The target is the polyhydroxyalkanoic acid system protein from Thermotogae.

Target sequence: MKELSVIIEHTLGIEEAIKRLNKKIEELKSEYEGKFALDSTWEDDSLRFRLKAAGMKTEGSVKFADSTVTLSGKLPLTLAAFRGRIESTLRAELLKVLCDCD

Starting antibody Fv, numbered sequentially along each chain: VH: QVQLQESGPGLVKPSQTLSLTCSFSGFSISNGFYAWGWIRQPSGKGLEWLAHIPLEEYTSYNPSLKSRLTISKDTSKNQVSLKITSVTAADTAVYFCARYELLDIESVSWGQGTLVTVSS VL: DIQMTQSTSSLSASVGDRVTITCRASQSIDEYVNWYQQKPGKAVKLLIYWGDNLASGVPSRFSGSGSGTDYTLTISSLQQEDFATYFCQQYYTLNYTFGQGTKLEIK

Backbone model:
Amino acid sequence: MKELSVIIEHTLGIEEAIKRLNKKIEELKSEYEGKFALDSTWEDDSLRFRLKAAGMKTEGSVKFADSTVTLSGKLPLTLAAFRGRIESTLRAELLKVLCDCD
Amino acid sequence: QVQLQESGPGLVKPSQTLSLTCSFSGFSISNGFYAWGWIRQPSGKGLEWLAHIPLEEYTSYNPSLKSRLTISKDTSKNQVSLKITSVTAADTAVYFCARYELLDIESVSWGQGTLVTVSS
Amino acid sequence: DIQMTQSTSSLSASVGDRVTITCRASQSIDEYVNWYQQKPGKAVKLLIYWGDNLASGVPSRFSGSGSGTDYTLTISSLQQEDFATYFCQQYYTLNYTFGQGTKLEIK
């Protein structure tokens, strides 16, 4: 497994960041029901997760702070060559969720 | 539907370089989380993985054959190629190309294979 | 690299039998295993992906199981069309190695 880490700065504060991420996670569970199995558990300001998708599995955590959200995870070795693309995609999606654009 | 078609010389003399090409239709090889690979099967024998290429700078080769193998991608021609140098009779096999969809492993695709015979 | 070992190269069985084919990895591969079927002169067919997931269009008599280093393919009631060679393949690392194959023959 190869380590993966994405850090996003935001201006929302910890409570709003958590709310937005939870909403997005519930939307993804509904949209991709049957393609993903996601187990998650809160530990203080961190959401630990295990994700199973078609032929792959990973685990990690999302740590929430007042001005940052940090996604950390383990990437299967067969995807190691794509680490950069995966981090960029996750970063782009997290920025959309955590944007203070309204 | 993705279709893969191998193309090769059929007959190659010992000590020459074997060149194989895999052509794709119904799909561009420039995007996504795909790896293309080559597998061979000598008559009556098992499958032997040779190489795969997820990204051009991240090639992976069978260690026992690595010094003789080169895999490459040509996105303008939508092709993946394999070269094997210094061939011997032991390189006689059916050669398959395959596409692995790394975020959807069920979607792996294999070509029908092309026979290459190494003979004087 | 990771070696995949199918200890049985040939198996004889009768129609209706339960058949189990085993595959051992040289290290833990966390269920990153596919099983393929190949009939003489035919293309390789994916049966099982990710250890125990049945591929689309594959009969339910086929199943996969295992964890860590030890994996199995089971055919619950062997049919005439199941004559073939069966291969395991790991995709845990970038070297996608195969087992040697197990040829299933009918008595």
């Amino acid at each position: 497994m190869k380590e993966l880490s994405v850090i996003i700065e935001h201006t929302l504060g910890i409570e709003e960041a958590i709310k937005r991420l939870n909403k997005k996670i519930e939307e993804l569970k509904s949209e991709y029901e049957g393609k993903f199995a996601l187990d998650s558990t809160w530990e203080d300001d961190s959401l630990r997760f295990r994700l199973k998708a078609a032929g792959m599995k990973t685990e990690g955590s999302v740590k929430f702070a007042d001005s940052t959200v940090t996604l950390s995870g383990k990437l299967p070795l067969t995807l190691a060559a794509f680490r950069g693309r995966i981090e960029s995609t996750l970063r782009a999606e997290l920025l959309k969720v955590l944007c203070d654009c309204d | 539907q993705v279709q893969l078609q191998e193309s090769g010389p059929g007959l190659v003399k010992p000590s020459q370089t074997l060149s194989l090409t895999c052509s794709f239709s119904g799909f561009s090889i420039s995007n996504g989380f795909y790896a293309w690979g080559w597998i061979r099967q000598p008559s009556g024998k098992g499958l032997e993985w040779l190489a795969h290429i997820p990204l051009e700078e991240y090639t992976s080769y069978n260690p026992s054959l690595k010094s003789r193998l080169t895999i490459s991608k040509d996105t303008s021609k939508n092709q993946v190629s394999l070269k094997i140098t210094s061939v011997t009779a032991a390189d006689t096999a059916v050669y398959f190309c395959a596409r692995y969809e790394l975020l959807d492993i069920e979607s792996v695709s294999w070509g029908q294979g092309t026979l290459v015979t190494v003979s004087s | 690299d990771i070696q995949m070992t199918q200890s049985t190269s040939s198996l004889s069985a009768s129609v209706g039998d339960r058949v189990t084919i085993t595959c051992r990895a040289s290290q833990s591969i966390d269920e990153y295993v596919n099983w393929y079927q190949q009939k003489p002169g035919k293309a390789v067919k994916l049966l099982i992906y990710w250890g125990d997931n049945l591929a689309s269009g594959v009969p339910s008599r086929f199943s996969g199981s295992g964890s860590g280093t030890d994996y199995t393919l089971t055919i619950s009631s062997l049919q005439q069309e199941d004559f073939a060679t069966y291969f395991c393949q790991q995709y845990y690392t970038l070297n996608y190695t195969f087992g040697q194959g197990t040829k299933l023959e009918i008595k």

All structures and binding effects described here come from computation, not from measurement.

The first variant combines VH P54→N, VH D104→Q and VL Y91→W, and predicted affinity decreases sharply. In the starting design, VH P54 rests against target A81 and F82, while VH D104 only grazes target A54. VL Y91 lies against target M56 and hydrogen-bonds to target G55 and T78. The variant cannot be placed reliably on the target, so the loss cannot be traced to any one edit.

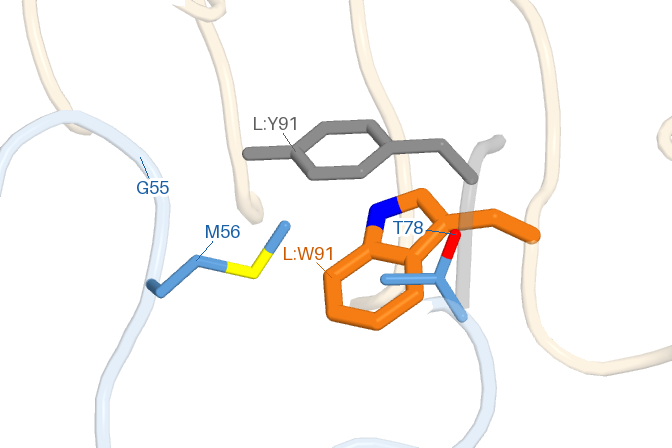
VL Y91→W overlaid on the earlier design's pose, with the old side chain gray, the new one orange, and target G55, M56 and T78 blue. Throughout, dashed lines are the polar contacts of just the one model drawn; a bond that most other predictions lack is treated as absent in the text.

VL Y91→R alone is predicted to weaken binding greatly. This CDR-L3 tyrosine offers a ring to target M56 and a hydroxyl to the backbone of target G55. Arginine yields no dependable pose, perhaps because a flexible, charged side chain is a poor partner for methionine.

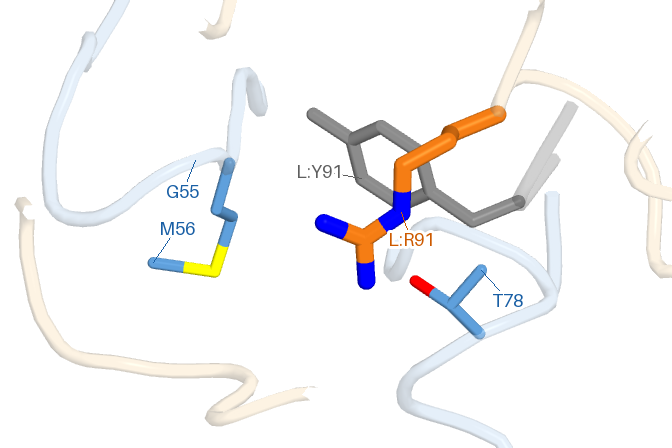
VL Y91→R beside target G55, M56 and T78.

VH L55→Y, in CDR-H2, is expected to hurt badly. The leucine sits against target A81 and F82, and with tyrosine the binding mode becomes uncertain. The larger ring may not fit beside that nonpolar pair.

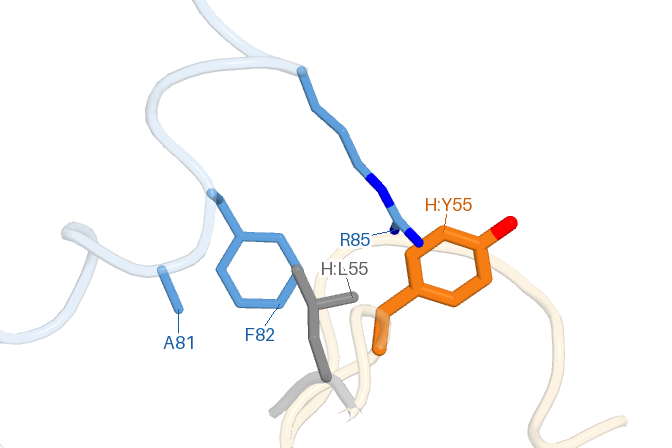
VH L55→Y on the earlier design's pose, with target A81, F82 and R85.

Together, VH L55→I, VH L102→Q and VH I105→Q are far inferior by the score. All three original residues make nonpolar contacts: VH L55 with target A81 and F82, VH L102 with target L79 and F82, and VH I105 with target M56. Polar amides plausibly suit this surface poorly, but no trustworthy complex emerges, and the isoleucine may also contribute.

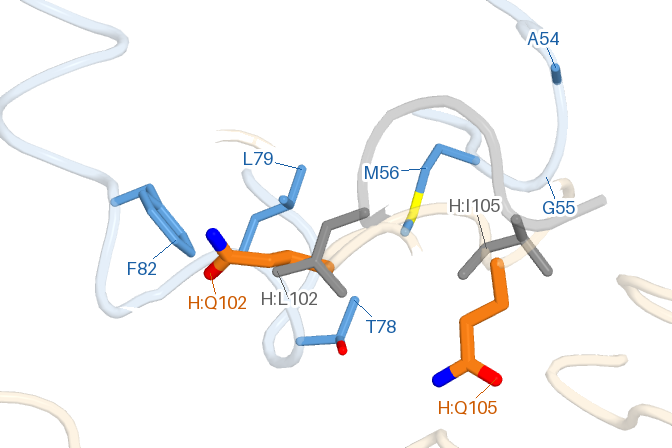
VH L102→Q and VH I105→Q on the earlier design's pose, with target A54, G55, M56, T78, L79 and F82.

With VL Y32→L, predicted affinity decreases steeply. The CDR-L1 tyrosine spreads over target M56, K57 and P76 and hydrogen-bonds to the backbone of that lysine. Leucine has neither the broad ring nor the hydroxyl, which may be why the variant finds no convincing position.

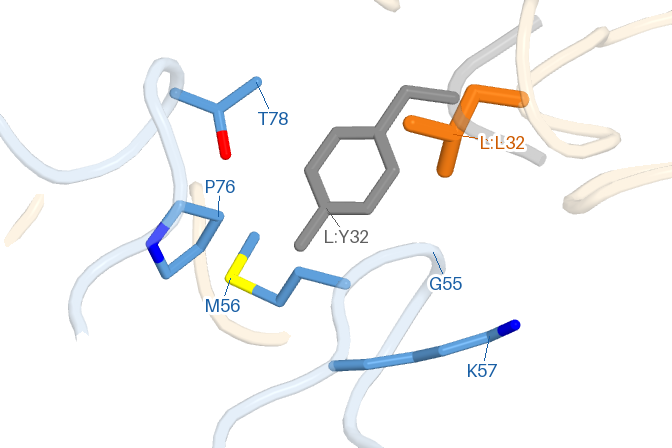
VL Y32→L among target G55, M56, K57, P76 and T78.

VL Y96→L, in CDR-L3, is predicted to impair binding severely. The tyrosine makes a hydrogen bond to target T78 that a leucine side chain cannot supply. The variant's placement is unresolved, so it is unclear whether the bond or the ring's bulk matters more.

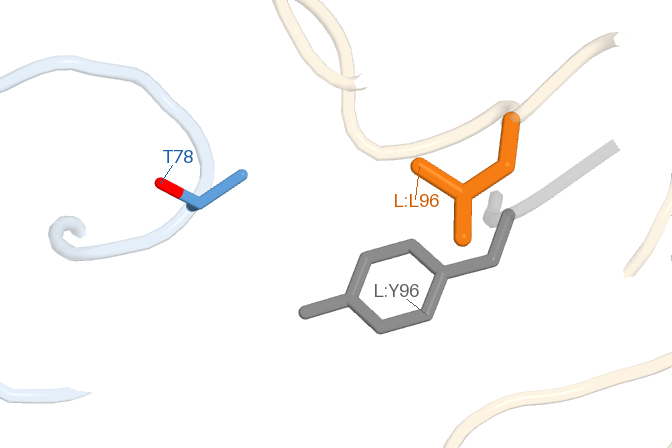
VL Y96→L next to target T78.

The combination of VH P54→G, VH L103→I and VL Y32→V is expected to hurt greatly. The original residues touch target A81 and F82, target L79, and target M56, K57 and P76, respectively. Glycine may loosen CDR-H2, and valine gives up the tyrosine's reach and hydrogen bond, but there is no reliable structure to check either idea against.

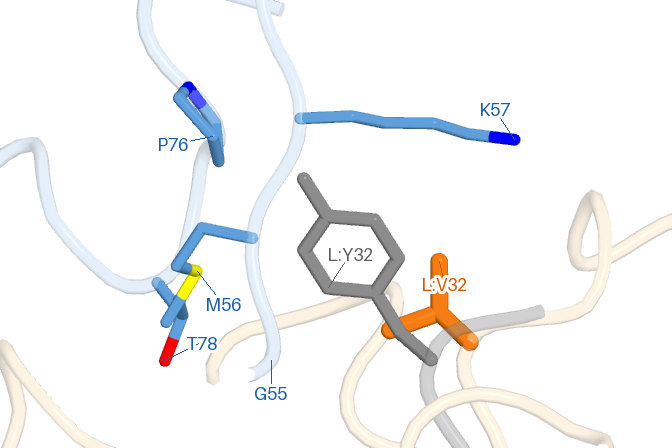
VL Y32→V on the earlier design's pose, with target G55, M56, K57, P76 and T78.

VH Y34→I is predicted to improve binding, and this variant replaces the starting sequence as the best design so far. Tyrosine and isoleucine alike only brush target F82, so the contacts do not explain the gain. An indirect effect on the shape of CDR-H1 is possible.

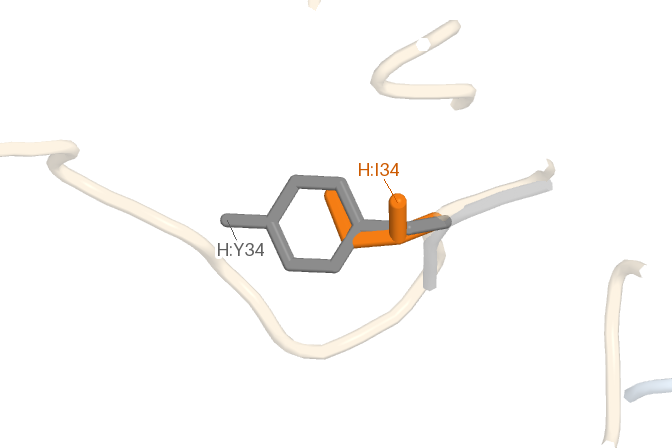
VH Y34→I, with no target residue near enough to be drawn.

Adding VH I34→L, VH P54→L and VL T93→S to that design decreases predicted affinity. VH 34 remains marginal to target F82, as does VL 93 to target L77 and T78. The visible difference is at VH 54, where leucine keeps the contact with target F82 but loses target A81. That may account for the decline, though the edit is not tested alone.

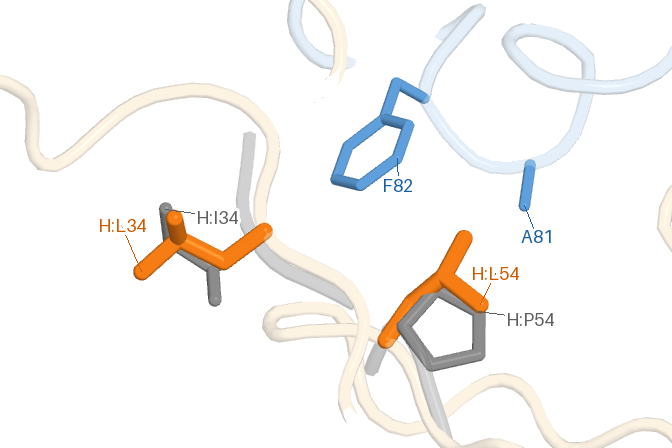
VH P54→L and VH I34→L with target A81 and F82.

A variant carrying VH F33→S, VH D104→I and VL E31→D is far inferior by the score. In the best design so far, VH F33 lies against target F82 and I86, VH D104 skims target A54, and VL E31 forms a salt bridge with target K57. Serine removes a large hydrophobic surface, and aspartate shortens the reach to the lysine. Either could matter, but the variant gives no credible pose.

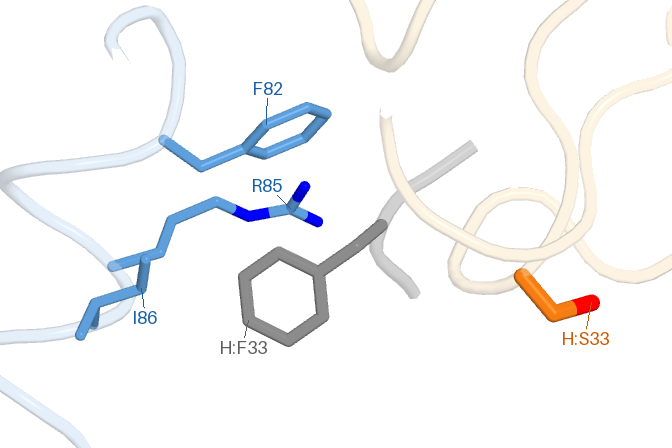
VH F33→S on the earlier design's pose, with target F82, R85 and I86.

VH A35→L, VH P54→N and VL Y91→W together are predicted to strengthen binding greatly, and all three join VH I34 in the best design so far. VH L35 reaches target F82, where alanine has no stable contact. VH N54 stays against target F82 and adds a hydrogen bond to the backbone of target A81. VL W91 gives up the bond to target G55, but its larger ring covers target M56 and T78, and its backbone still bonds to that threonine.

The surrounding interface shifts too. VH F33 gains target L79, VH L103 gains target A54, and VH E56 forms a salt bridge with target R85. Meanwhile VH L55 leaves target F82, and VH I105 loses its contacts with target A54 and G55. The same asparagine and tryptophan appear in the first variant, which has VH Q104 and lacks VH I34 and L35. Their value therefore seems to depend on context, and no single edit can take the credit.

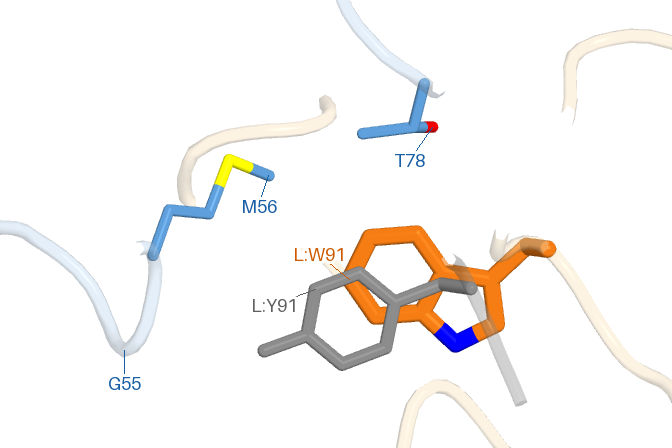
VL Y91→W with target G55, M56 and T78.

VH N31→E leaves predicted affinity about the same and is not kept. A glutamate near target R85 could in principle form a salt bridge, but this CDR-H1 position hardly reaches the arginine with either side chain.

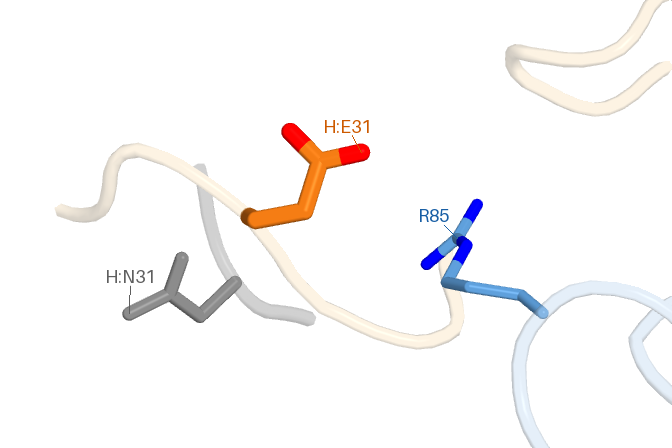
VH N31→E near target R85.

The set VH F33→M, VH L102→M and VL W50→V is predicted to weaken binding. VH M33 retains target L79, F82 and I86 but loses R85. VL V50 keeps only target G55, and both it and VH L103 lose target M56. VH M102 adds target M56 and T78 to its contacts, yet that wider reach apparently does not make up for what the two aromatic rings provide.

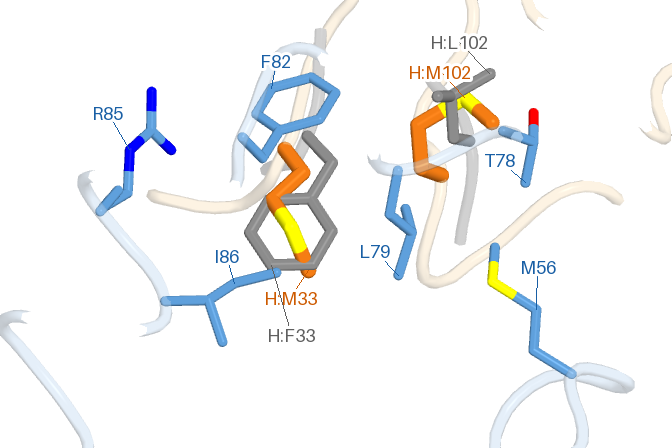
VH F33→M and VH L102→M with target M56, T78, L79, F82, R85 and I86.

With VH N54→T, VH L103→V and VL W91→F, predicted affinity decreases. Each replacement is shorter or smaller: VH T54 loses the hydrogen bond to target A81, VH V103 falls short of target M56, and VL F91 retains only its backbone bond to target T78. Elsewhere VH L102 trades target F82 for T78, and VL L94 leaves target A80 and A81. New polar links, from VL D30 to target K57 and VL Y96 to target T78, do not appear to compensate.

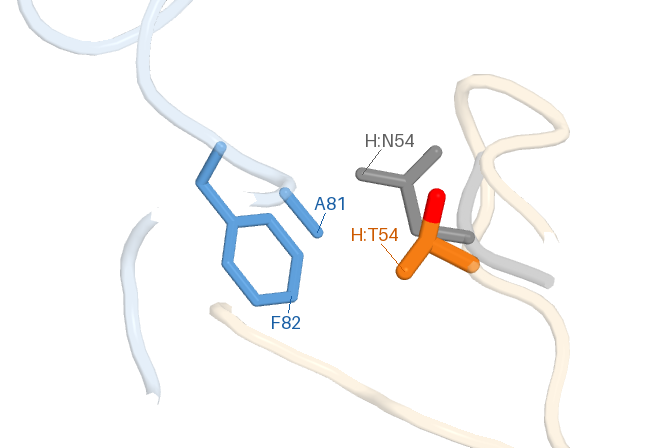
VH N54→T beside target A81 and F82.

VL T93→D makes no clear difference to predicted binding, so threonine stays. Both residues lie against target L77, which suggests that this position tolerates a charge. VH L102 and VL Y96 pick up contacts with target T78, while VL L94 loses target A81.

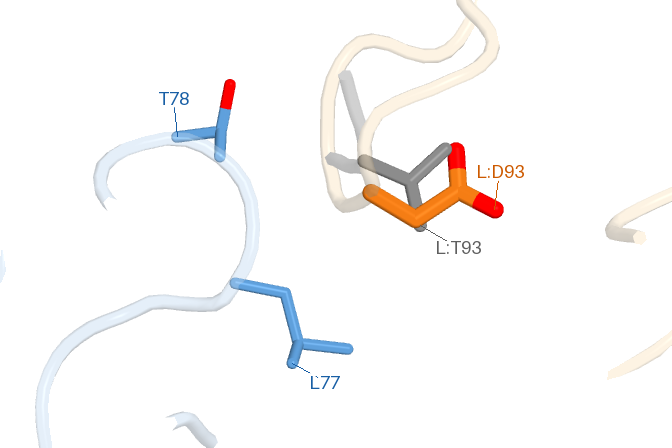
VL T93→D with target L77 and T78.

Combining VH F33→L, VL W50→Y and VL L94→I is predicted to impair binding greatly. VH L33 still meets target L79 and F82 but no longer R85 or I86. VL I94 loses the leucine's close fit against target A80 and A81. VL Y50 preserves the contacts with target G55 and M56, making it the less obvious suspect. VH L103 also slips off target M56, while VL Y96 gains a bond to target T78.

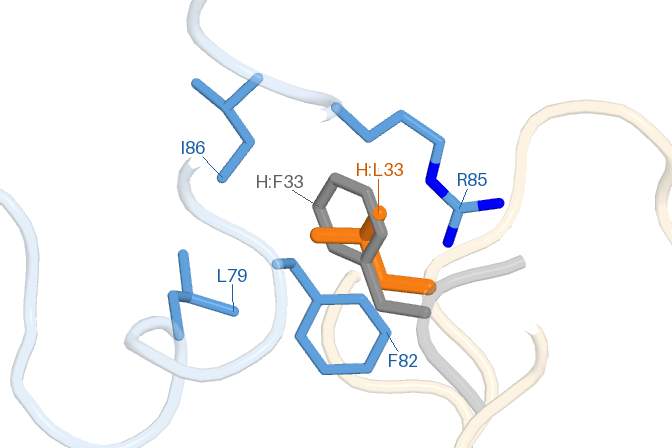
VH F33→L with target L79, F82, R85 and I86.

On its own, VH F33→Q is expected to hurt severely. The phenylalanine spans target L79, F82, R85 and I86, and with glutamine no well-defined complex is predicted. A polar amide probably cannot replace a ring on this largely hydrophobic patch, a reading consistent with the declines in all three combinations that alter VH F33.

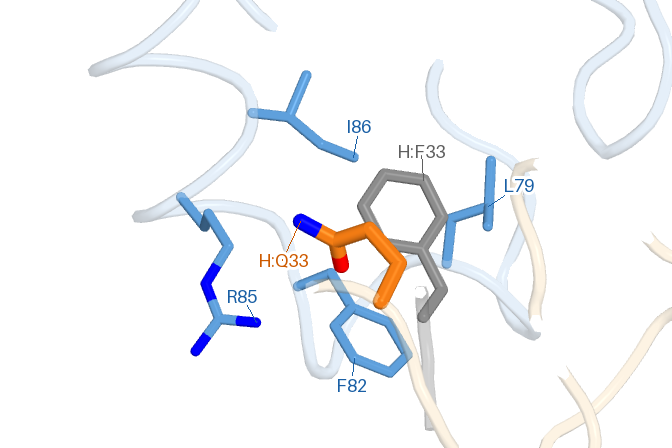
VH F33→Q with target L79, F82, R85 and I86.

The best design overall carries VH Y34→I, VH A35→L, VH P54→N and VL Y91→W. It is far superior to the start by the score, and its interface is predicted with moderate confidence.

Final sequence: VH: QVQLQESGPGLVKPSQTLSLTCSFSGFSISNGFILWGWIRQPSGKGLEWLAHINLEEYTSYNPSLKSRLTISKDTSKNQVSLKITSVTAADTAVYFCARYELLDIESVSWGQGTLVTVSS VL: DIQMTQSTSSLSASVGDRVTITCRASQSIDEYVNWYQQKPGKAVKLLIYWGDNLASGVPSRFSGSGSGTDYTLTISSLQQEDFATYFCQQWYTLNYTFGQGTKLEIK

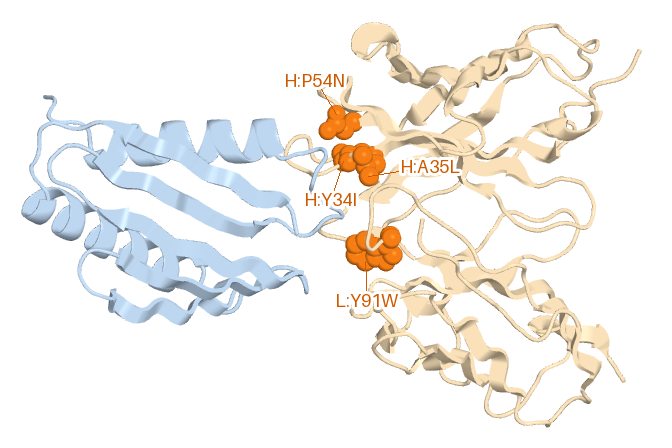
The whole final complex, with the target pale blue, the binder pale orange and the side chains that differ from the start as orange spheres.

The predictions favor hydrophobic cover for two parts of this target. Around target L79, F82 and I86, they favor phenylalanine at VH 33, supported by leucines at VH 35 and 102. Isoleucine is favored over tyrosine at VH 34 despite little direct contact. Around target M56, they favor aromatic rings at VL 32, 50 and 91, with leucine at VH 103. The favored polar contacts run from VH N54 to the backbone of target A81, from VH E56 and the VH G32 backbone to target R85, and from the backbones of VL 91 and 92 to target T78. Several of these preferences rest on combined edits, so VH L35, VH N54 and VL W91 are best kept together.

The single edits to avoid are glutamine at VH 33 and, as tested in the starting design, tyrosine at VH 55, arginine at VL 91 and leucine at VL 32 or 96. Added negative charge at VH 31 or VL 93 brings no predicted benefit, and variants that shrink the contacting aromatic side chains are consistently predicted to bind more weakly.